# Designing a minibinder against archaeal ribosomal protein uS4

The target was the small ribosomal subunit protein uS4 from Archaea.

Target sequence: MGDPKKKHKSFNTPKRPYNTEALMEELRIIGAYGLRNKRELWKAHTELSTLRGRARDLLSLDAAEREVREKALIEKLALRGLVMENGRLEDVLTLSVEDLLERRLQTYIFRRGMASSLFQARQLIAHGHITIDDVKVTSPSYQIKITDEEKLDYAKSSPYNSPGHPLRRELEVEEAVEEAPAREARRLE

Starting binder sequence: GLYEALLEFFRRYHRRFLEGNLRGYRRIKDKEEKRRAYRDMKEDERELIRMFEDLFEEVEELERENQ

Modelled complex:
Amino acid sequence: MGDPKKKHKSFNTPKRPYNTEALMEELRIIGAYGLRNKRELWKAHTELSTLRGRARDLLSLDAAEREVREKALIEKLALRGLVMENGRLEDVLTLSVEDLLERRLQTYIFRRGMASSLFQARQLIAHGHITIDDVKVTSPSYQIKITDEEKLDYAKSSPYNSPGHPLRRELEVEEAVEEAPAREARRLE
Amino acid sequence: GLYEALLEFFRRYHRRFLEGNLRGYRRIKDKEEKRRAYRDMKEDERELIRMFEDLFEEVEELERENQ
Repeated sequence: MGDPKKKHKSFNTPKRPYNTEALMEELRIIGAYGLRNKRELWKAHTELSTLRGRARDLLSLDAAEREVREKALIEKLALRGLVMENGRLEDVLTLSVEDLLERRLQTYIFRRGMASSLFQARQLIAHGHITIDDVKVTSPSYQIKITDEEKLDYAKSSPYNSPGHPLRRELEVEEAVEEAPAREARRLE
Repeated sequence: GLYEALLEFFRRYHRRFLEGNLRGYRRIKDKEEKRRAYRDMKEDERELIRMFEDLFEEVEELERENQ
């Protein structure tokens, strides 16, 4: 009896009932960056949204004030390796969530060849095997700065710091490991 | 459909997780370090599975609404 009579297409129009494309993209990113929970992905999306919002706000300012604030923002983002030092606000608007995720310590040490998989990279970091300037960093989500890159190393007390350790031999085959995430993403299509 | 795609992705992702962790784990010689590594791997696995349980529930709910 309380059934709404056909609100008809006007108000009971099915919302876009299914967003397969968004789910597939989310899974691709989870797979590509070795994420273990949606909070990690959501945090990156939120940060990107905040950065884009700041860039848009600055673009609406008078030219003199915009130039001062643009320089400050660009310098901060360039330190994080997200834009070039001579970058512009427009470059911030073209950032992707992948660009942010590439700067996670987990991702960076995997790309650099210090870990044989993204999952091993998380364990190495969590167990204190990775240092920046001889200080252990145990957060996989640490946002690496360009000034950190040359100071990154295995902890001196770590077995992984020894030449000939089995992990170092495994890293010689990293190209094969690197292809696996791409194949995983294609199969979800 | 979408449920099948998610299930296939989960199976492959879970396998990548296990393989990515086990090689290093098997080479740990210190017993206390090995116990800690095992505990951390199991905690990480639970978190990963929980993420997919949530995803499966979302897919099932959406598919039910579309019927």

All structures and changes in binding described here were computed, and none was measured.

## Helix 1 and its contacts from target L23 to F119

Round 1 combined Y13H+L62I. Y13, in the binder's first helix, hydrogen-bonded to the backbone of target I30 and L35 and packed against target I30, G31, G34 and F119. L62, in the second helix, rested on target Y18. The pair was predicted to diminish binding sharply, and the starting design remained the running best. No reliable pose emerged. Histidine is shorter than tyrosine and may not reach the same backbone atoms, although L62I could have contributed too.

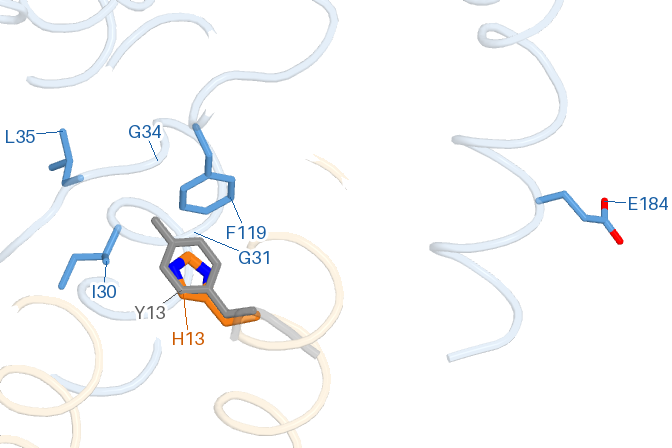
Y13H near target I30, G31, L35 and F119, with the old side chain in gray, the new one in orange and target residues in blue. Throughout, dashed lines are the polar contacts of just the one model drawn; the text follows the consensus of the predictions, so the two can differ.

Round 2 made R12K+R16P in helix 1. Binder R12 lay near the like charge of target R187, while R16 hydrogen-bonded to the backbone of target G31 and packed on target F119. This variant was expected to be a much weaker binder and was dropped. Neither new residue kept a steady contact, and in the shifted pose binder Y13 lost its hold on target I30 and G34. Proline, which lacks a backbone NH, probably distorted the helix.

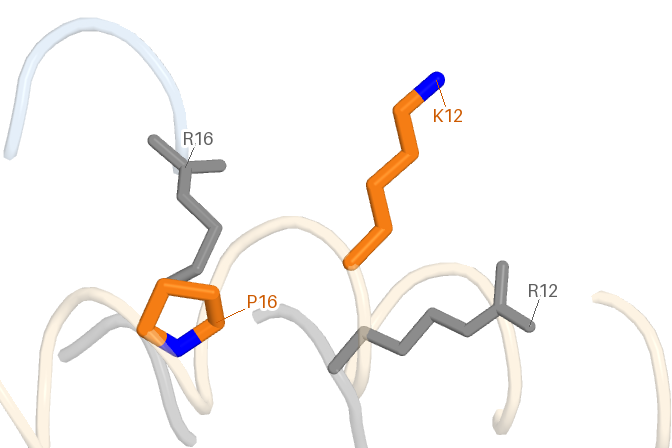
The binder substitutions R12K and R16P, with no target residue close enough to draw.

Round 3 tested G20L alone. This helix 1 glycine made a backbone hydrogen bond to target S117. The variant was predicted to bind far more weakly and was discarded. It could not be placed on the target with confidence, suggesting that the helix approached too closely here to accommodate leucine.

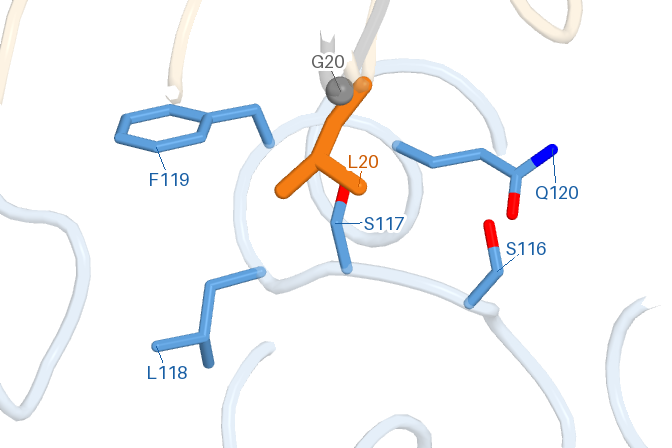
G20L beside target S116, S117, L118, F119 and Q120.

Round 4 paired L2Q+D40N. Binder L2, at the start of helix 1, packed on target L23, and D40 in helix 2 hydrogen-bonded to target H127. A large loss of binding was predicted, so the starting design stayed. The pose was too uncertain to read. A polar group facing a leucine, the loss of charge beside a histidine, or both could have been responsible.

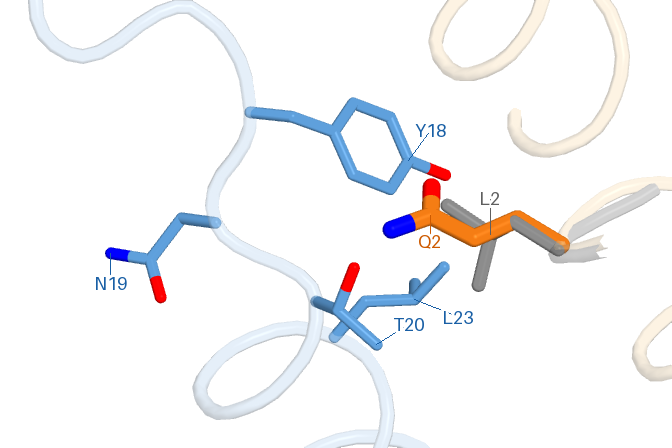
L2Q near target Y18, N19, T20 and L23.

## Around target H129, F119 and R36

Round 5 shortened an acidic side chain with E33D. Binder E33, early in helix 2, only grazed target H129. Predicted binding was essentially unchanged, and the substitution was not kept. D33 had no steady contact, so the original touch probably contributed little.

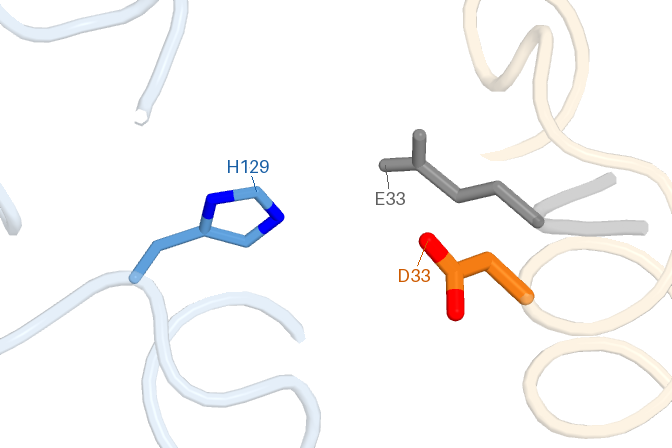
E33D beside target H129.

Round 6 introduced R16H+L48Q. Binder R16 engaged target G31 and F119, and L48, midway along helix 2, brushed target R36. The result was expected to be a far weaker binder, leaving the running best unchanged. No dependable pose was found. Glutamine may have been too polar for position 48, or the histidine ring may have fitted poorly at 16.

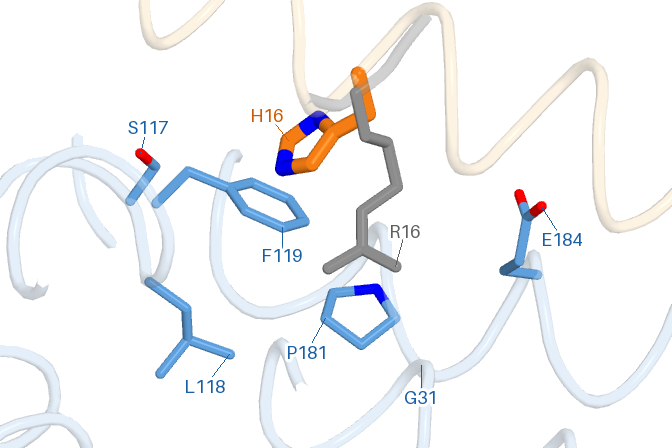
R16H near target G31, S117, L118 and F119.

Round 7 made the single substitution L48I, again replacing the leucine that lightly touched target R36. It was predicted to boost binding greatly, and the variant became the running best. I48 packed on target R36, and a hydrogen bond appeared between their backbones. Isoleucine is as hydrophobic as leucine but branches nearer the main chain, a shape that probably settled better against this target loop.

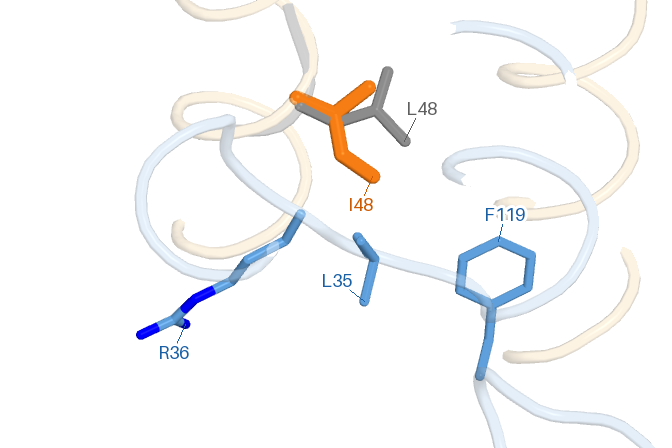
L48I with target L35, R36 and F119.

Round 8 added G20V to the L48I design, in which binder G20 lay just within reach of target S117 and Q120. The variant was predicted to bind much more weakly and was set aside. V20 merely brushed target S117, and the binder moved: its R16 lost the hydrogen bond to target G31, and its L55 left target K38 for target L27. As with leucine, the likely problem was bulk where the helix needed to lie close.

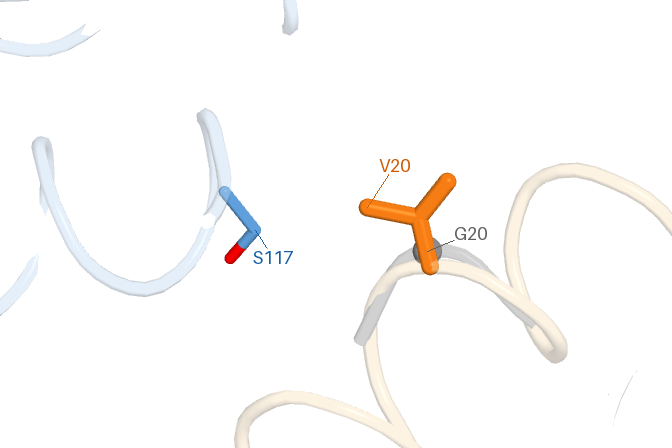
G20V beside target S117.

## The face toward target L27 and the periphery

Round 9 combined F10H+E65D, in helices 1 and 2 respectively. Neither original residue touched the target steadily. The pair was predicted to diminish binding strongly and was not carried forward. The new residues also lacked steady contacts, yet the pose shifted, breaking the hydrogen bonds from binder R16 to target G31 and binder I48 to target R36. Direct contacts did not explain this, though F10 may have helped hold the binder's helices together.

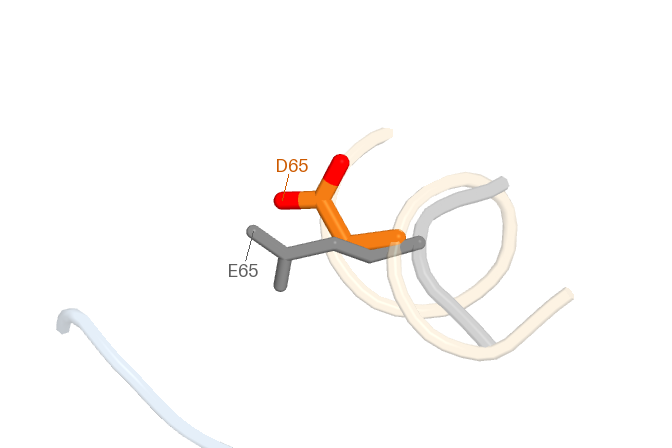
The binder substitution E65D, with no target residue close enough to draw.

In round 10 the substitutions were F9M+E61D. Binder F9 packed on target L27, while E61, late in helix 2, had no stable partner. A much weaker binder was expected, and the L48I design remained the running best. M9 still reached target L27, but the pose changed and binder I48 lost its backbone hydrogen bond. Flexible methionine may have packed less firmly than the ring, and aspartate also favors helices less than glutamate does.

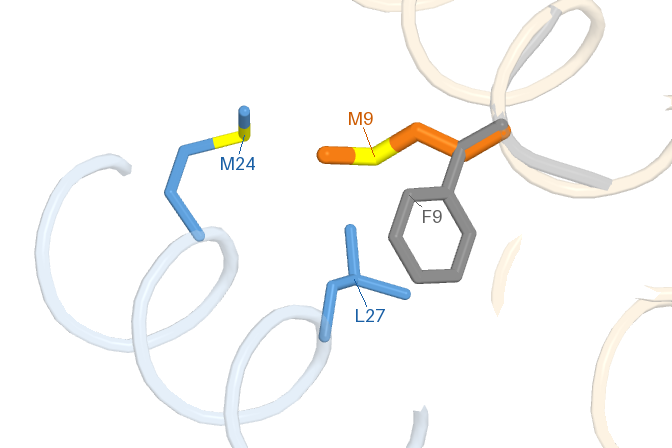
F9M with target M24 and L27.

Round 11 made E33R+K42S in helix 2. Binder E33 skimmed target H129, and K42 had no persistent contact. Binding was predicted to weaken greatly, and both substitutions were dropped. There was no trustworthy pose to interpret. Since aspartate had been tolerated at 33, the charge reversal was one suspect and serine's low helix propensity another.

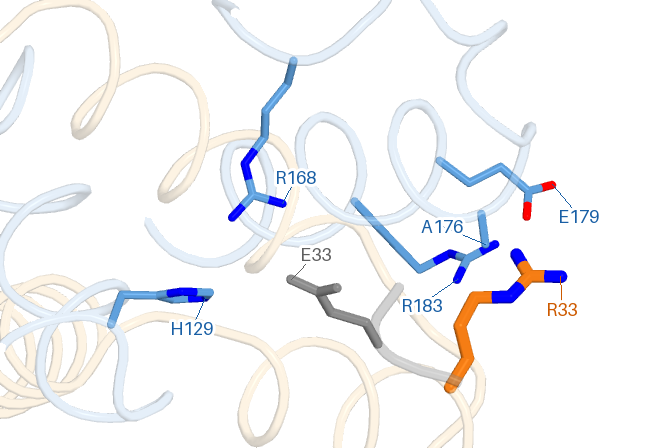
E33R near target H129, R168, E179 and R183.

Round 12 paired F9Q+K29R. Binder F9 lay against target L27, and K29, in the loop between the helices, made no lasting contact. This variant was predicted to bind far more weakly and was not retained. Q9 still packed on target L27, joined by binder F52 in a shifted pose, while R29 found no partner. Together with round 10, this suggested that an aromatic ring suited position 9, although neither round isolated it.

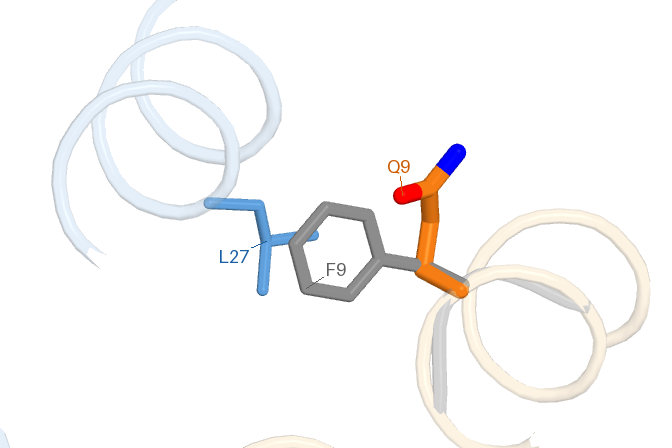
F9Q beside target L27.

## Around target K38, Q123 and the C-terminal region

Round 13 tried N21S+M51W. Binder N21, in helix 1, lightly touched target F119 and Q123, while M51, in helix 2, packed against target I30, R36, N37 and K38. The combination was predicted to diminish binding severely and was abandoned. S21 only brushed target Q123, and W51 kept just the contact with target I30. As the pose moved, binder Y13 lost its hydrogen bond to target I30. A rigid indole probably could not follow the surface as methionine had.

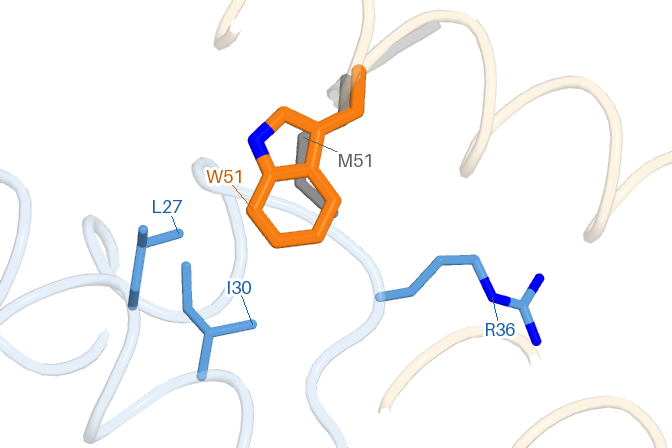
M51W with target L27, I30 and R36.

Round 14 made L22V+F52P. Binder L22 in helix 1 had a marginal contact with target P181, as did F52 in helix 2 with target L27. The variant was expected to be a much weaker binder, so the running best stood. No convincing pose was obtained. Proline within helix 2 was the likelier cause, though valine is also a poorer helix former than leucine.

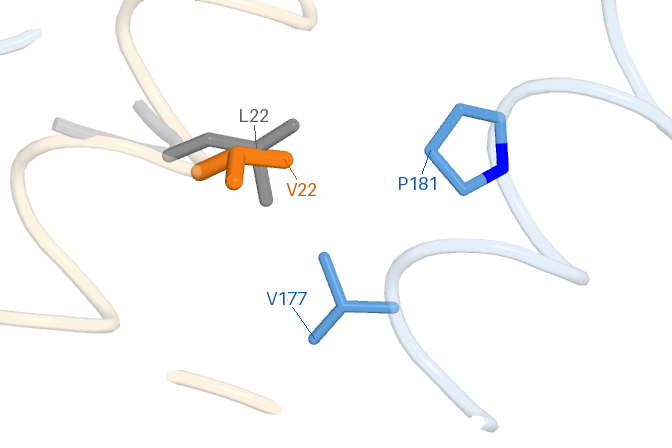
L22V near target V177 and P181.

Round 15 replaced arginines in helix 1 with R16N+R27Q. Binder R16 contacted target G31 and F119, and binder R27 packed on target R169 and E170, forming a salt bridge with the latter. Little change in binding was predicted, and the pair was not adopted. N16 still packed on target F119, and Q27 packed on target L167. The shifted pose lost the backbone hydrogen bond at binder I48 but gained one from binder N21 to target Q123. Either the lost polar contacts mattered little or the new contacts compensated.

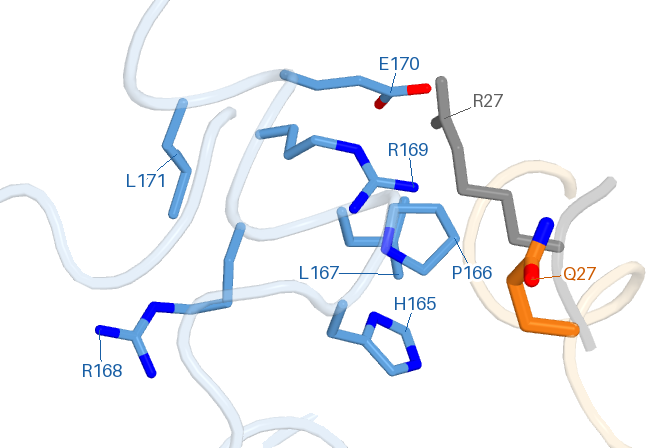
R27Q with target L167, R168, R169 and E170.

Round 16 combined N21T+A37M. Binder N21 grazed target F119 and Q123, and A37 in helix 2 grazed target Q123 and H127. The variant was predicted to bind more tightly and became the running best, with I48 retained. T21 packed on target F119 and made a backbone hydrogen bond to target Q123, while M37 packed on target Q123 and H127. The pose shifted, adding a hydrogen bond from binder R23 to target S116 and packing between binder I28 and target P159, but losing the backbone bond at binder I48. Threonine's methyl group and methionine's reach probably filled loosely packed space, though their contributions could not be separated.

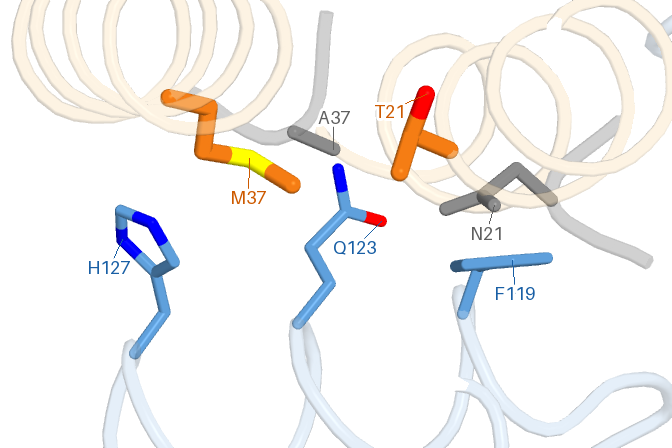
N21T and A37M with target F119, Q123 and H127.

Round 17 applied Y13F+G20V to this design. Binder Y13 hydrogen-bonded to the backbone of target I30 and L35 amid its packing contacts, and G20 lightly touched target S117, F119, Q120 and Q123. The pair was predicted to diminish binding greatly and was rejected. F13 still packed on target I30, G31 and F119 but, lacking a hydroxyl, lost the hydrogen bonds. V20 packed on target F119 and Q120, while binder R16, T21 and R23 each lost a contact. Because G20V had been costly alone, the cost of removing the hydroxyl remained uncertain.

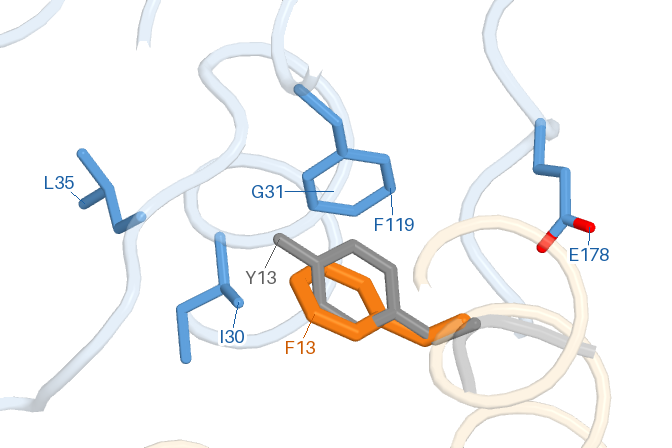
Y13F with target I30, G31, L35 and F119.

## The whole interface

The best design overall came from round 16 and carried N21T+A37M+L48I. It had a confidently modelled interface and was expected to be a much stronger binder than the starting design.

Final binder sequence: GLYEALLEFFRRYHRRFLEGTLRGYRRIKDKEEKRRMYRDMKEDEREIIRMFEDLFEEVEELERENQ

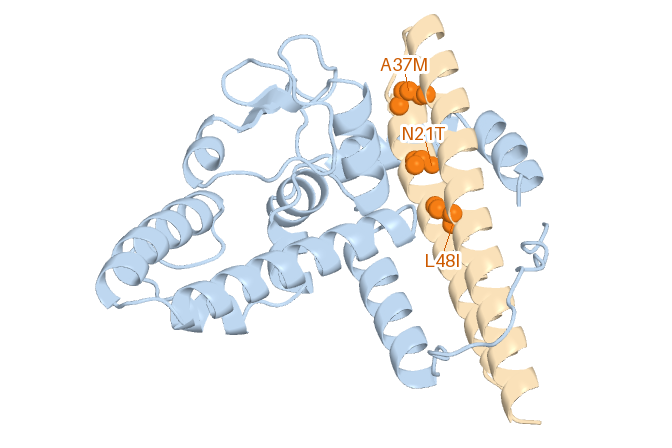
The final complex, with the target in pale blue, the binder in pale orange and side chains that differ from the start as orange spheres.

The predictions favored hydrophobic side chains along helix 1, with binder L2 on target L23, L6 and F9 on target L27, and Y13 and F17 on target F119. Tyrosine at 13 also offered a hydroxyl to the target backbone. On helix 2, they favored isoleucine at 48 against target R36 and flexible methionine at 51, alongside salt bridges from binder D44 to target R36 and binder E58 to target K9 and K38. Binder T21 and M37, as a pair, suited the patch formed by target F119, Q123 and H127.

The clearest single-position lessons were to use isoleucine at binder position 48 and to keep glycine at 20, where leucine and valine were each predicted to be costly. Paired substitutions argued more tentatively against proline within either helix, tryptophan at 51, and polar replacements for binder L2, F9, F10 or L48. The arginines at binder positions 16 and 27 could be exchanged together for asparagine and glutamine with little predicted effect, so the charged contacts were not all essential.